A nanobody against a Schizosaccharomyces GSKIP domain-containing protein

The surface this nanobody covers is mostly helical. The target, a GSKIP domain-containing protein from Schizosaccharomyces, presents a leucine-rich helix near its C terminus, with aromatic and polar side chains among the leucines, and the site extends to an acidic helical stretch near its N terminus.

Target sequence: MSNQQYQIELENAYCEFRNGLKEMSKKEDYLKVVTNEQVEATLAWENGEWVWEEQQGEGEEVELKKRFPTCESALLTMSPSFQRWFHNQLASRLSSLAQ

Starting nanobody: QVQLQESGGGLVQAGGSLRLSCAASGNGFVEILNGWYRQAPGKERELVASITIFGNTYYADSVKGRFTISRDNAKNTVYLQMNSLKPEDTAVYYCAALVLLPGGGGFSIRGLTAYWGQGTQVTVSS

Folding the sequences together gives this model.
Amino acid sequence: MSNQQYQIELENAYCEFRNGLKEMSKKEDYLKVVTNEQVEATLAWENGEWVWEEQQGEGEEVELKKRFPTCESALLTMSPSFQRWFHNQLASRLSSLAQ
Amino acid sequence: QVQLQESGGGLVQAGGSLRLSCAASGNGFVEILNGWYRQAPGKERELVASITIFGNTYYADSVKGRFTISRDNAKNTVYLQMNSLKPEDTAVYYCAALVLLPGGGGFSIRGLTAYWGQGTQVTVSS
Repeated sequence: MSNQQYQIELENAYCEFRNGLKEMSKKEDYLKVVTNEQVEATLAWENGEWVWEEQQGEGEEVELKKRFPTCESALLTMSPSFQRWFHNQLASRLSSLAQ
Repeated sequence: QVQLQESGGGLVQAGGSLRLSCAASGNGFVEILNGWYRQAPGKERELVASITIFGNTYYADSVKGRFTISRDNAKNTVYLQMNSLKPEDTAVYYCAALVLLPGGGGFSIRGLTAYWGQGTQVTVSS
């Protein structure tokens, strides 16, 4: 993925998903998130995948590191509150498009 | 474009089971979310169960432990297994999908296209 496309992906993820999280910040080369479960993590594109990386306070070791094909797949898998929020957004979208 | 076809509704006695199916047909689409909704007379349409493309599921509290949503990607078909049915489960059941069509840029919820099935009646007699 080109750097220009990556910046578009970071901005899109921030705009689409920030309201499903306690906090979300777009940084220069990654997203910083705090879930409503109070999990602090980063999301960044590395070698063809999105990498979810949790930090256990200050230190050198990563508590959890996982790879996902998309930004939303990481959030959906790692945050039950985000999954509920995301589903509610889709249900609201479906309701607005009802026959 | 995508078409959704429900099947498996009908009349069943309380305590019985039904399996609803929702077959999707069309070209070049990706279903991001599949859901089953229901609407009883005089009530608002409510979400019963949903499943994401990644297999994550959600259930309404009123059906947890009794209903199971699943997906067969090879057949583009979503199922709702309904066990221990109660008269209050009586409703028209609708399958729905939010779909990503080819040619899109980045992901956007507002860019997803919604499709709904025609509905199938489930009636649970006491």

Numbering runs sequentially along each chain and follows no antibody scheme. All structures and binding effects here are computed, not measured.

At the start, the binder's CDR2 lies against target L76, Q83 and H87. CDR1, part of CDR3 and some framework residues cover target L90 and L94, while another stretch of CDR3 reaches target N12, E16 and F17. Each mutant is made from the best design so far, and its mutations carry forward only if it comes out ahead.

The first mutant combines F54R in CDR2 with G106R in CDR3. Binder F54 rests on target S73 and L76, and G106 just grazes target E9 and N12. If both mutations are applied, binding is predicted to stay flat. R54 keeps the same partners, while R106 forms a salt bridge with E9 and leans on N12. The bridge may be worth little, or a charge beside the nonpolar L76 may cancel its benefit.

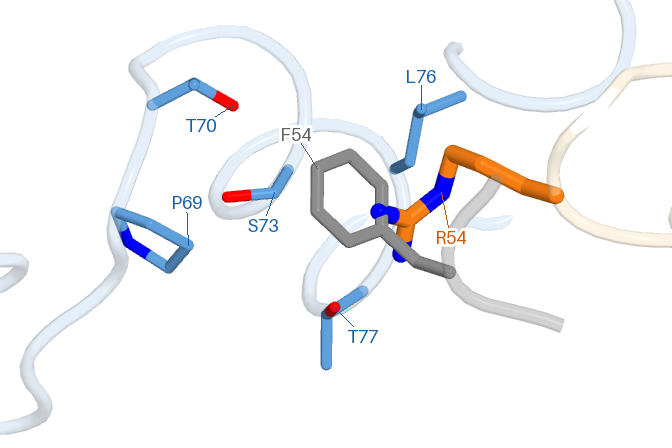
F54R beside target S73 and L76, with the old side chain in gray, the new one in orange and target residues in blue. Throughout, dashed lines are the polar contacts of just the one model drawn; the discussion ignores those that don't recur across predictions.

L112Y changes a CDR3 leucine whose backbone hydrogen-bonds to target R93. This mutant is predicted to bind worse and is dropped. It cannot be placed reliably on the target, so there are no new contacts to read. Perhaps the larger, more polar ring disturbs the shape of the loop.

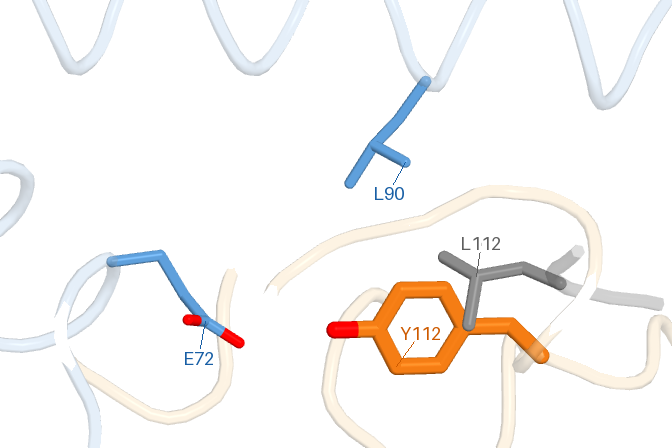
L112Y with target E72 and L90.

A97L and G106K both alter CDR3, where A97 brushes target L94 and G106 makes marginal contact with target E9 and N12. For this mutant, predicted affinity declines. No dependable complex emerges. A leucine may crowd the base of the loop, but its effect cannot be separated from the lysine's.

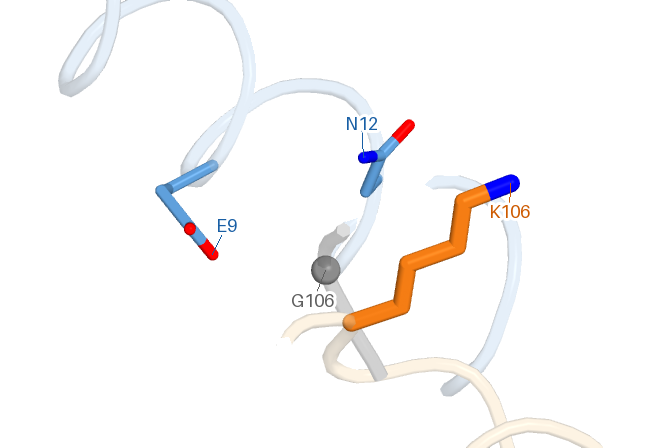
G106K near target E9 and N12.

Next come T52K and F107K. Binder T52, in CDR2, only skims target L76, whereas F107, in CDR3, sits against target F17, E72 and F86 and makes a backbone hydrogen bond to N12. Against the best design so far, the mutant is computed to bind more weakly, and its placement is uncertain. Burying a charge beside two phenylalanines is plausibly costly, though either lysine could be responsible.

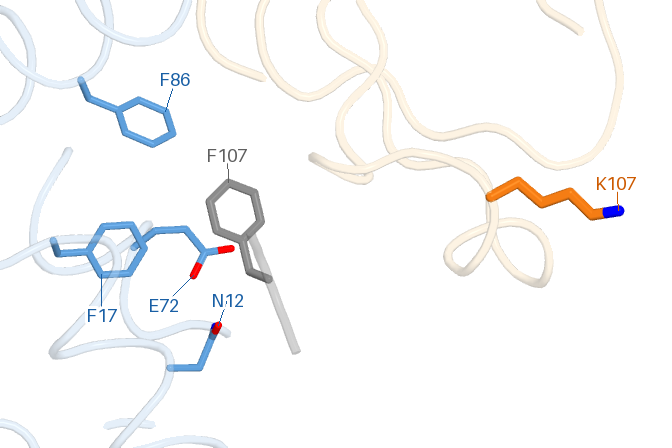
F107K laid onto the earlier design's pose, among target N12, F17, E72 and F86.

F107L, on its own, replaces that same ring against target F17, E72 and F86. If it is applied, binding is expected to stay level. The leucine retains only the E72 contact, and the bond to N12 goes too. The contacts do not explain why so much can be lost at no evident cost.

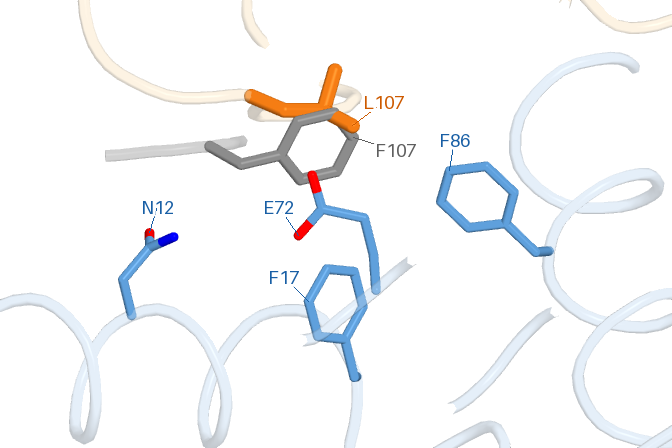
F107L with target N12, F17, E72 and F86.

F107I puts a beta-branched side chain into the same cluster of target residues. The prediction is no gain and no loss, so F107 stays. Isoleucine also touches only E72, and the binder shifts on the target. An aromatic ring appears dispensable here, at least when the replacement is hydrophobic.

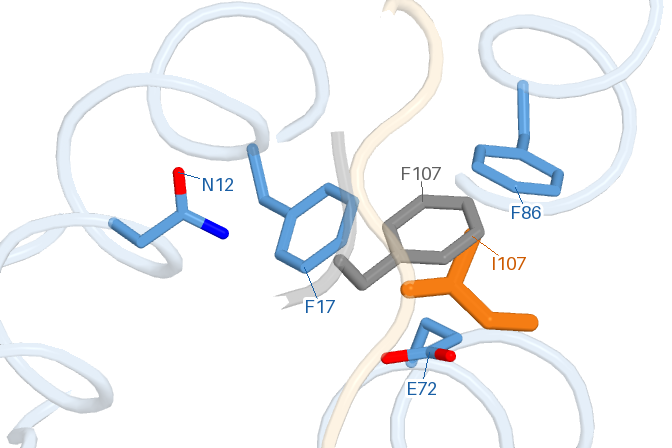
F107I with target N12, F17, E72 and F86.

N56F changes a CDR2 asparagine that lies against target Q83. Predicted affinity improves, and this becomes the best design so far. The phenylalanine spans target Q83, R84 and H87. Elsewhere, binder I32 meets target L90, binder Y37 hydrogen-bonds to target S95, and binder L98 reaches target R93. The likely benefit is that position 56 now extends a helical turn farther, to H87, and the binder settles more fully along the helix.

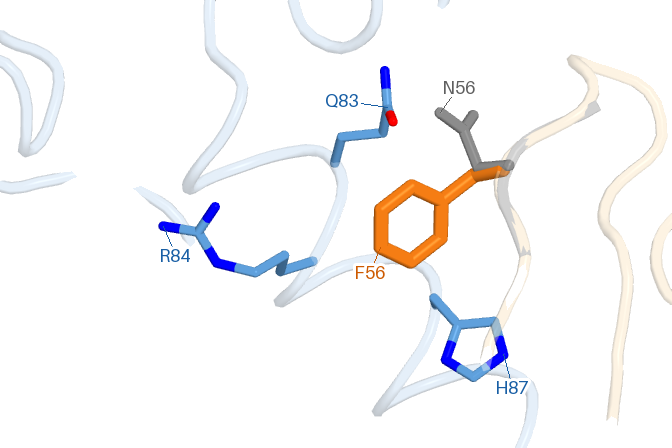
N56F beside target Q83, R84 and H87, with the old binder laid onto the new pose.

With F56 in place, G106P and L112Q alter CDR3 together. Binder G106 grazes target N12, and L112 has its backbone bond to target R93. Compared with the best design so far, the mutant is predicted to bind far more weakly. It has no trustworthy position on the target. Proline restricts the backbone and glutamine replaces a nonpolar side chain, so either might reshape the loop.

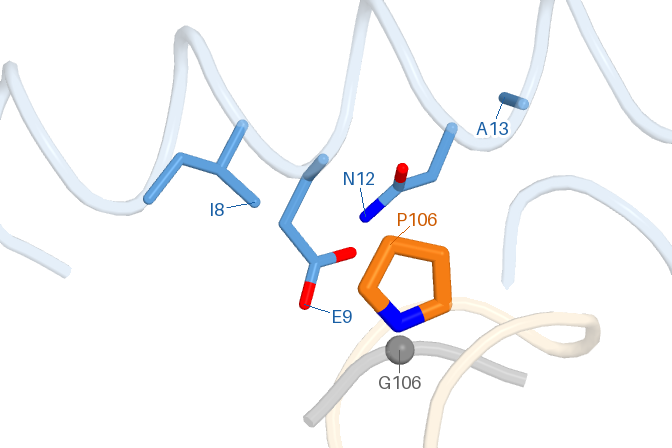
G106P near target I8, E9, N12 and A13.

F54I is paired with G106R. At this stage binder F54 rests on target L76, and G106 is only just in reach of target N12. If both mutations are applied, predicted binding goes up, and both carry forward. I54 touches target L76 and Q83, while R106 lies along target I8 and N12 and forms a salt bridge with E9. Binder L112 loses its backbone bond to target R93, which therefore seems dispensable. G106R brought no gain alongside F54R, so a nonpolar residue at 54 may let the salt bridge pay off, although the presence of F56 also distinguishes the two mutants.

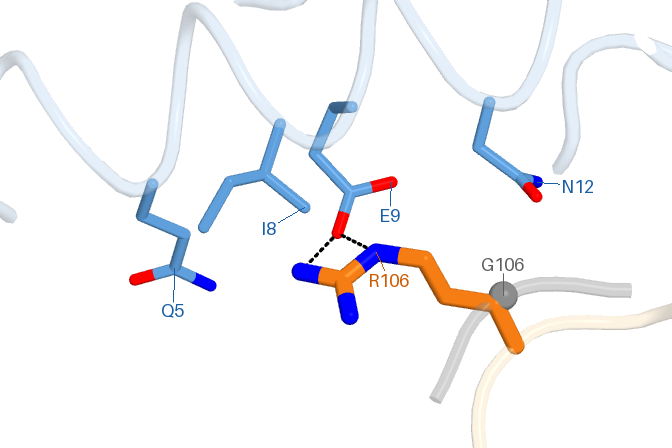
G106R with target Q5, I8, E9 and N12.

S50R and A114S act at opposite ends of the contact with the C-terminal helix. Binder S50, in CDR2, hydrogen-bonds to target H87, and A114, in CDR3, touches target L97. The mutant is predicted to bind far worse and is discarded. Its complex is too uncertain to interpret. Arginine may be too long for the serine's space, and a hydroxyl may suit L97 less than a bare methyl does.

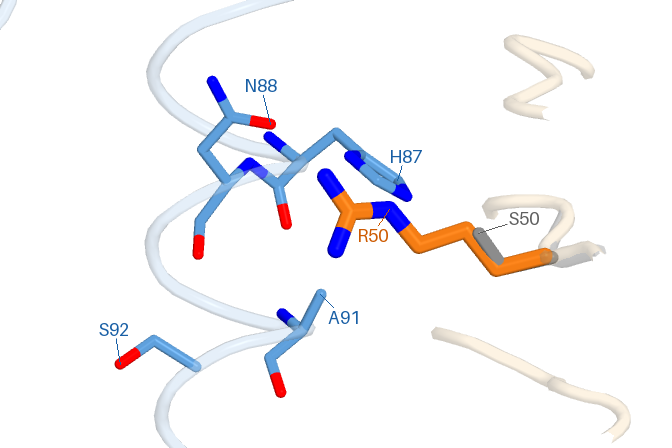
S50R laid onto the earlier design's pose, near target H87, N88 and A91.

S108A removes a CDR3 hydroxyl that hydrogen-bonds to target E16. Computed affinity declines. The alanine scarcely reaches E16, and neighboring binder F107 loses contact with target E72. Since this mutation comes alone, it is reasonable evidence that the bond between hydroxyl and carboxylate helps, perhaps also by steadying the loop.

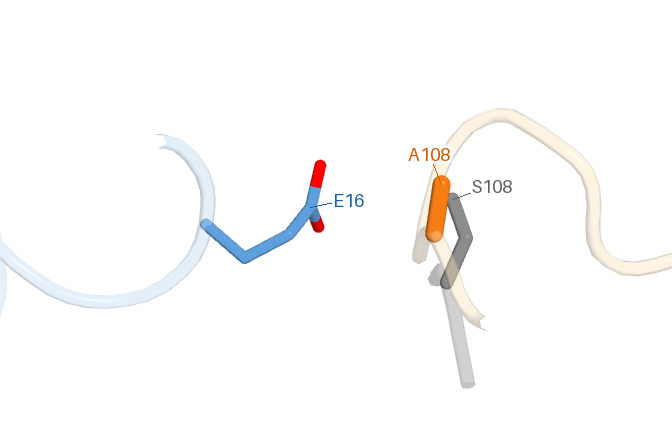
S108A opposite target E16.

Y58F and L98H follow. Binder Y58, in CDR2, leans on target H87, and L98, in CDR3, nestles among target L90, R93 and L94. Set against the best design so far, this mutant is expected to bind far more weakly. No convincing arrangement is found for it. A polar imidazole between two target leucines is the likelier problem, but the missing tyrosine hydroxyl could contribute.

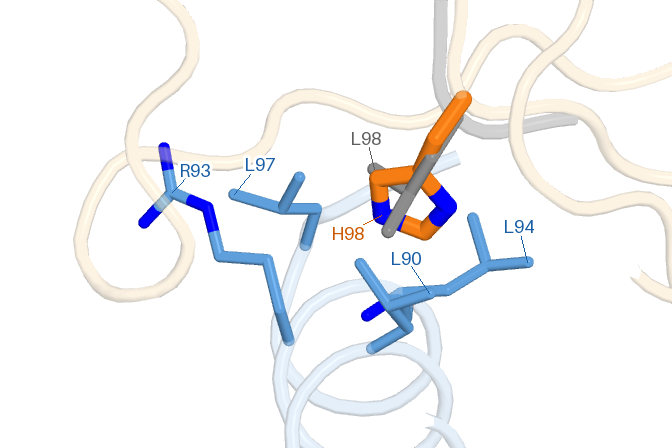
L98H laid onto the earlier design's pose, with target L90, R93, L94 and L97.

F56L and R106Y revisit two changed positions. Binder F56 covers target Q83, R84 and H87, while R106 contacts target I8 and N12 and pairs with E9. If these mutations are applied, predicted binding goes down. L56 reaches only Q83, and Y106 only N12. Binder L33 also loses target A91 and binder I54 loses Q83, although L112 regains its bond to target R93. Giving up both the H87 contact and the salt bridge could explain the decline, in unknown shares.

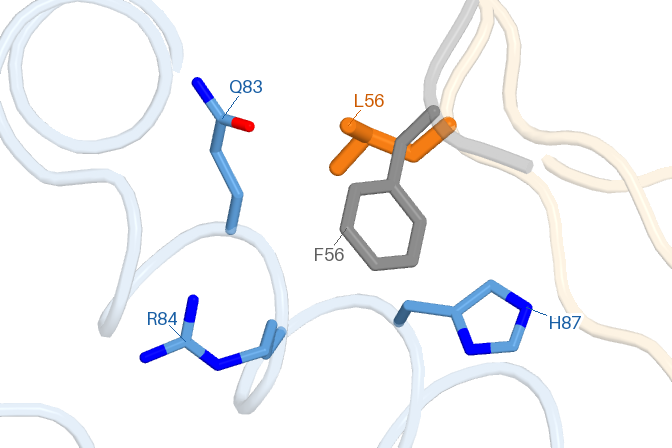
F56L beside target Q83, R84 and H87.

F56I comes with L98F, replacing the ring over target Q83, R84 and H87 and the leucine against target L90, R93 and L94. The mutant is modelled as binding far worse and is dropped. Where it would sit is unclear. Both new residues are hydrophobic, so shape is the probable issue: isoleucine may fall short of H87, or phenylalanine may overfill the space at 98.

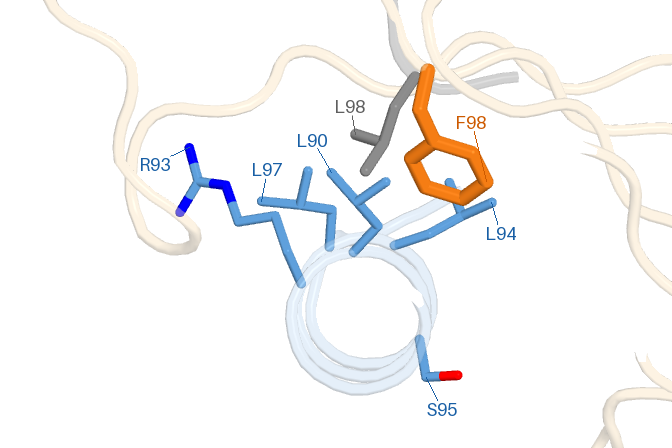
L98F laid onto the earlier design's pose, near target L90, R93, L94 and L97.

L98I and R110E both lie in CDR3. Binder L98 contacts target L90, R93 and L94, and R110 makes a backbone hydrogen bond to R93. Predicted affinity declines steeply. E110 keeps that bond and even adds a salt bridge to R93, while I98 holds L90 and L94 but loses R93. Binder F56 gains target L76 and binder F107 gains target E16, but binder I32, L33 and T52 come away from target L90, A91 and H87, respectively. Either mutation may have unsettled the fit along the helix, and the new salt bridge does not make up for it.

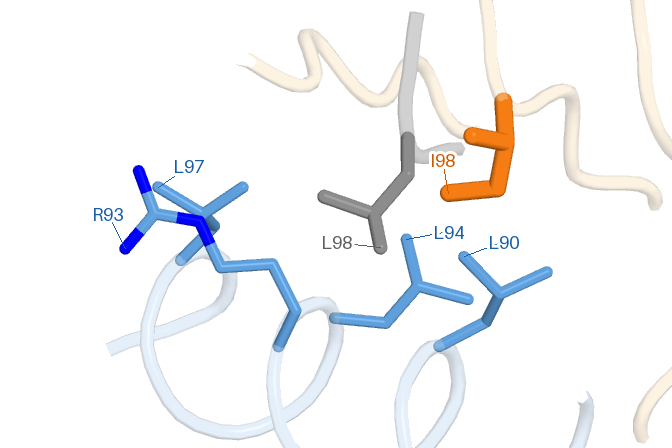
L98I with target L90, R93, L94 and L97.

A96G and L98V shorten two CDR3 residues that both touch target L94, with L98 also meeting target L90 and R93. Relative to the best design so far, the mutant is predicted to bind far more weakly. It yields no reliable structure of the complex. The pair may leave a gap over L94, and glycine could also loosen the base of the loop.

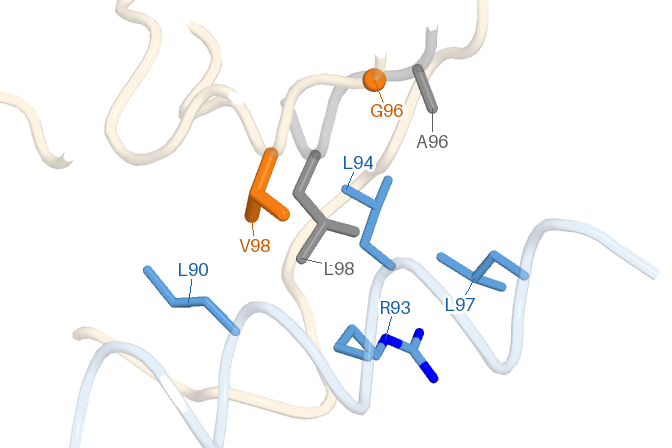
L98V and A96G facing target L90, R93, L94 and L97.

I32Y in CDR1 is combined with F56D in CDR2. Binder I32 touches target L90, and F56 lies across target Q83, R84 and H87. If both are applied, predicted binding goes up sharply, and both are kept. Y32 retains L90, adds contacts with target E72 and F86, and hydrogen-bonds to E72. D56 trades the ring's broad contact for side-chain and backbone hydrogen bonds to H87. Binder Y37 gains a bond to the backbone of target S95, while binder R106 loses target I8 and binder I109 loses F86. Tyrosine seems well matched to a patch that is part nonpolar and part acidic, and aspartate offers another way to hold H87. Neither is tested alone, so the gain belongs to the pair.

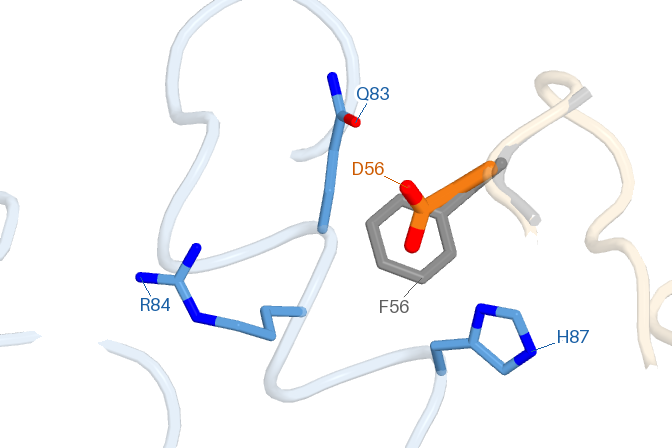
F56D beside target Q83, R84 and H87.

T57L changes a CDR2 threonine in glancing contact with target H87. The prediction is neither gain nor loss, and T57 stays. Leucine makes equally little contact, so this side chain probably contributes little to the interface.

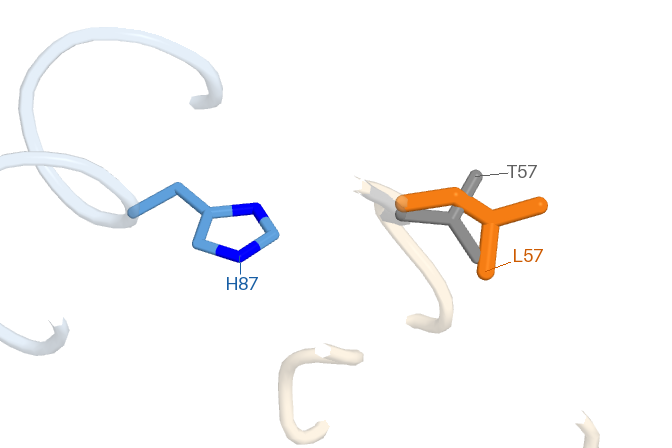
T57L near target H87.

The best design overall carries I32Y, F54I, N56D and G106R. It is predicted to bind far better than the starting nanobody, and its interface is modelled with confidence.

Final nanobody: QVQLQESGGGLVQAGGSLRLSCAASGNGFVEYLNGWYRQAPGKERELVASITIIGDTYYADSVKGRFTISRDNAKNTVYLQMNSLKPEDTAVYYCAALVLLPGGGRFSIRGLTAYWGQGTQVTVSS

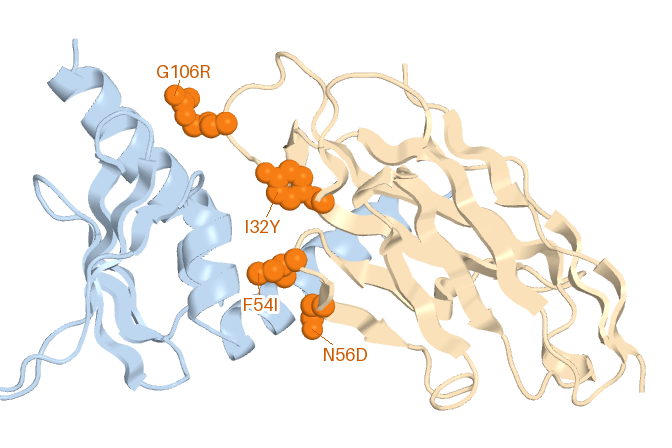
The whole final complex, with the target in pale blue, the binder in pale orange and the side chains that differ from the start as orange spheres.

The predictions favor a binder that fits closely over target L90, L94 and L97, using the nonpolar surfaces of L33, A96, L98 and A114 together with framework Y37 and W116. Leucine is the safest choice at binder position 98: every mutant that replaces it fares far worse, although each carries a second mutation. Around target H87, the favored arrangement is short hydrogen-bonding residues, binder S50 and D56, flanked by T52 and Y58. Both favorable replacements at 56 engage that histidine. Binder Y32 links target L90 to F86 and E72, and a nonpolar residue at binder position 54 suits target L76.

On the acidic N-terminal helix, the favored design offers R106 to target E9 and the S108 hydroxyl to target E16, backed by a backbone bond from I109. Binder position 107 accepts phenylalanine, leucine or isoleucine, and 57 accepts threonine or leucine. The single mutations argue against removing the hydroxyl at 108 or putting tyrosine at 112. With less certainty, the paired ones argue against long positive side chains at 50, 52 and 107, proline at 106, and changes of size or shape at 96 to 98, where CDR3 meets the target's leucines.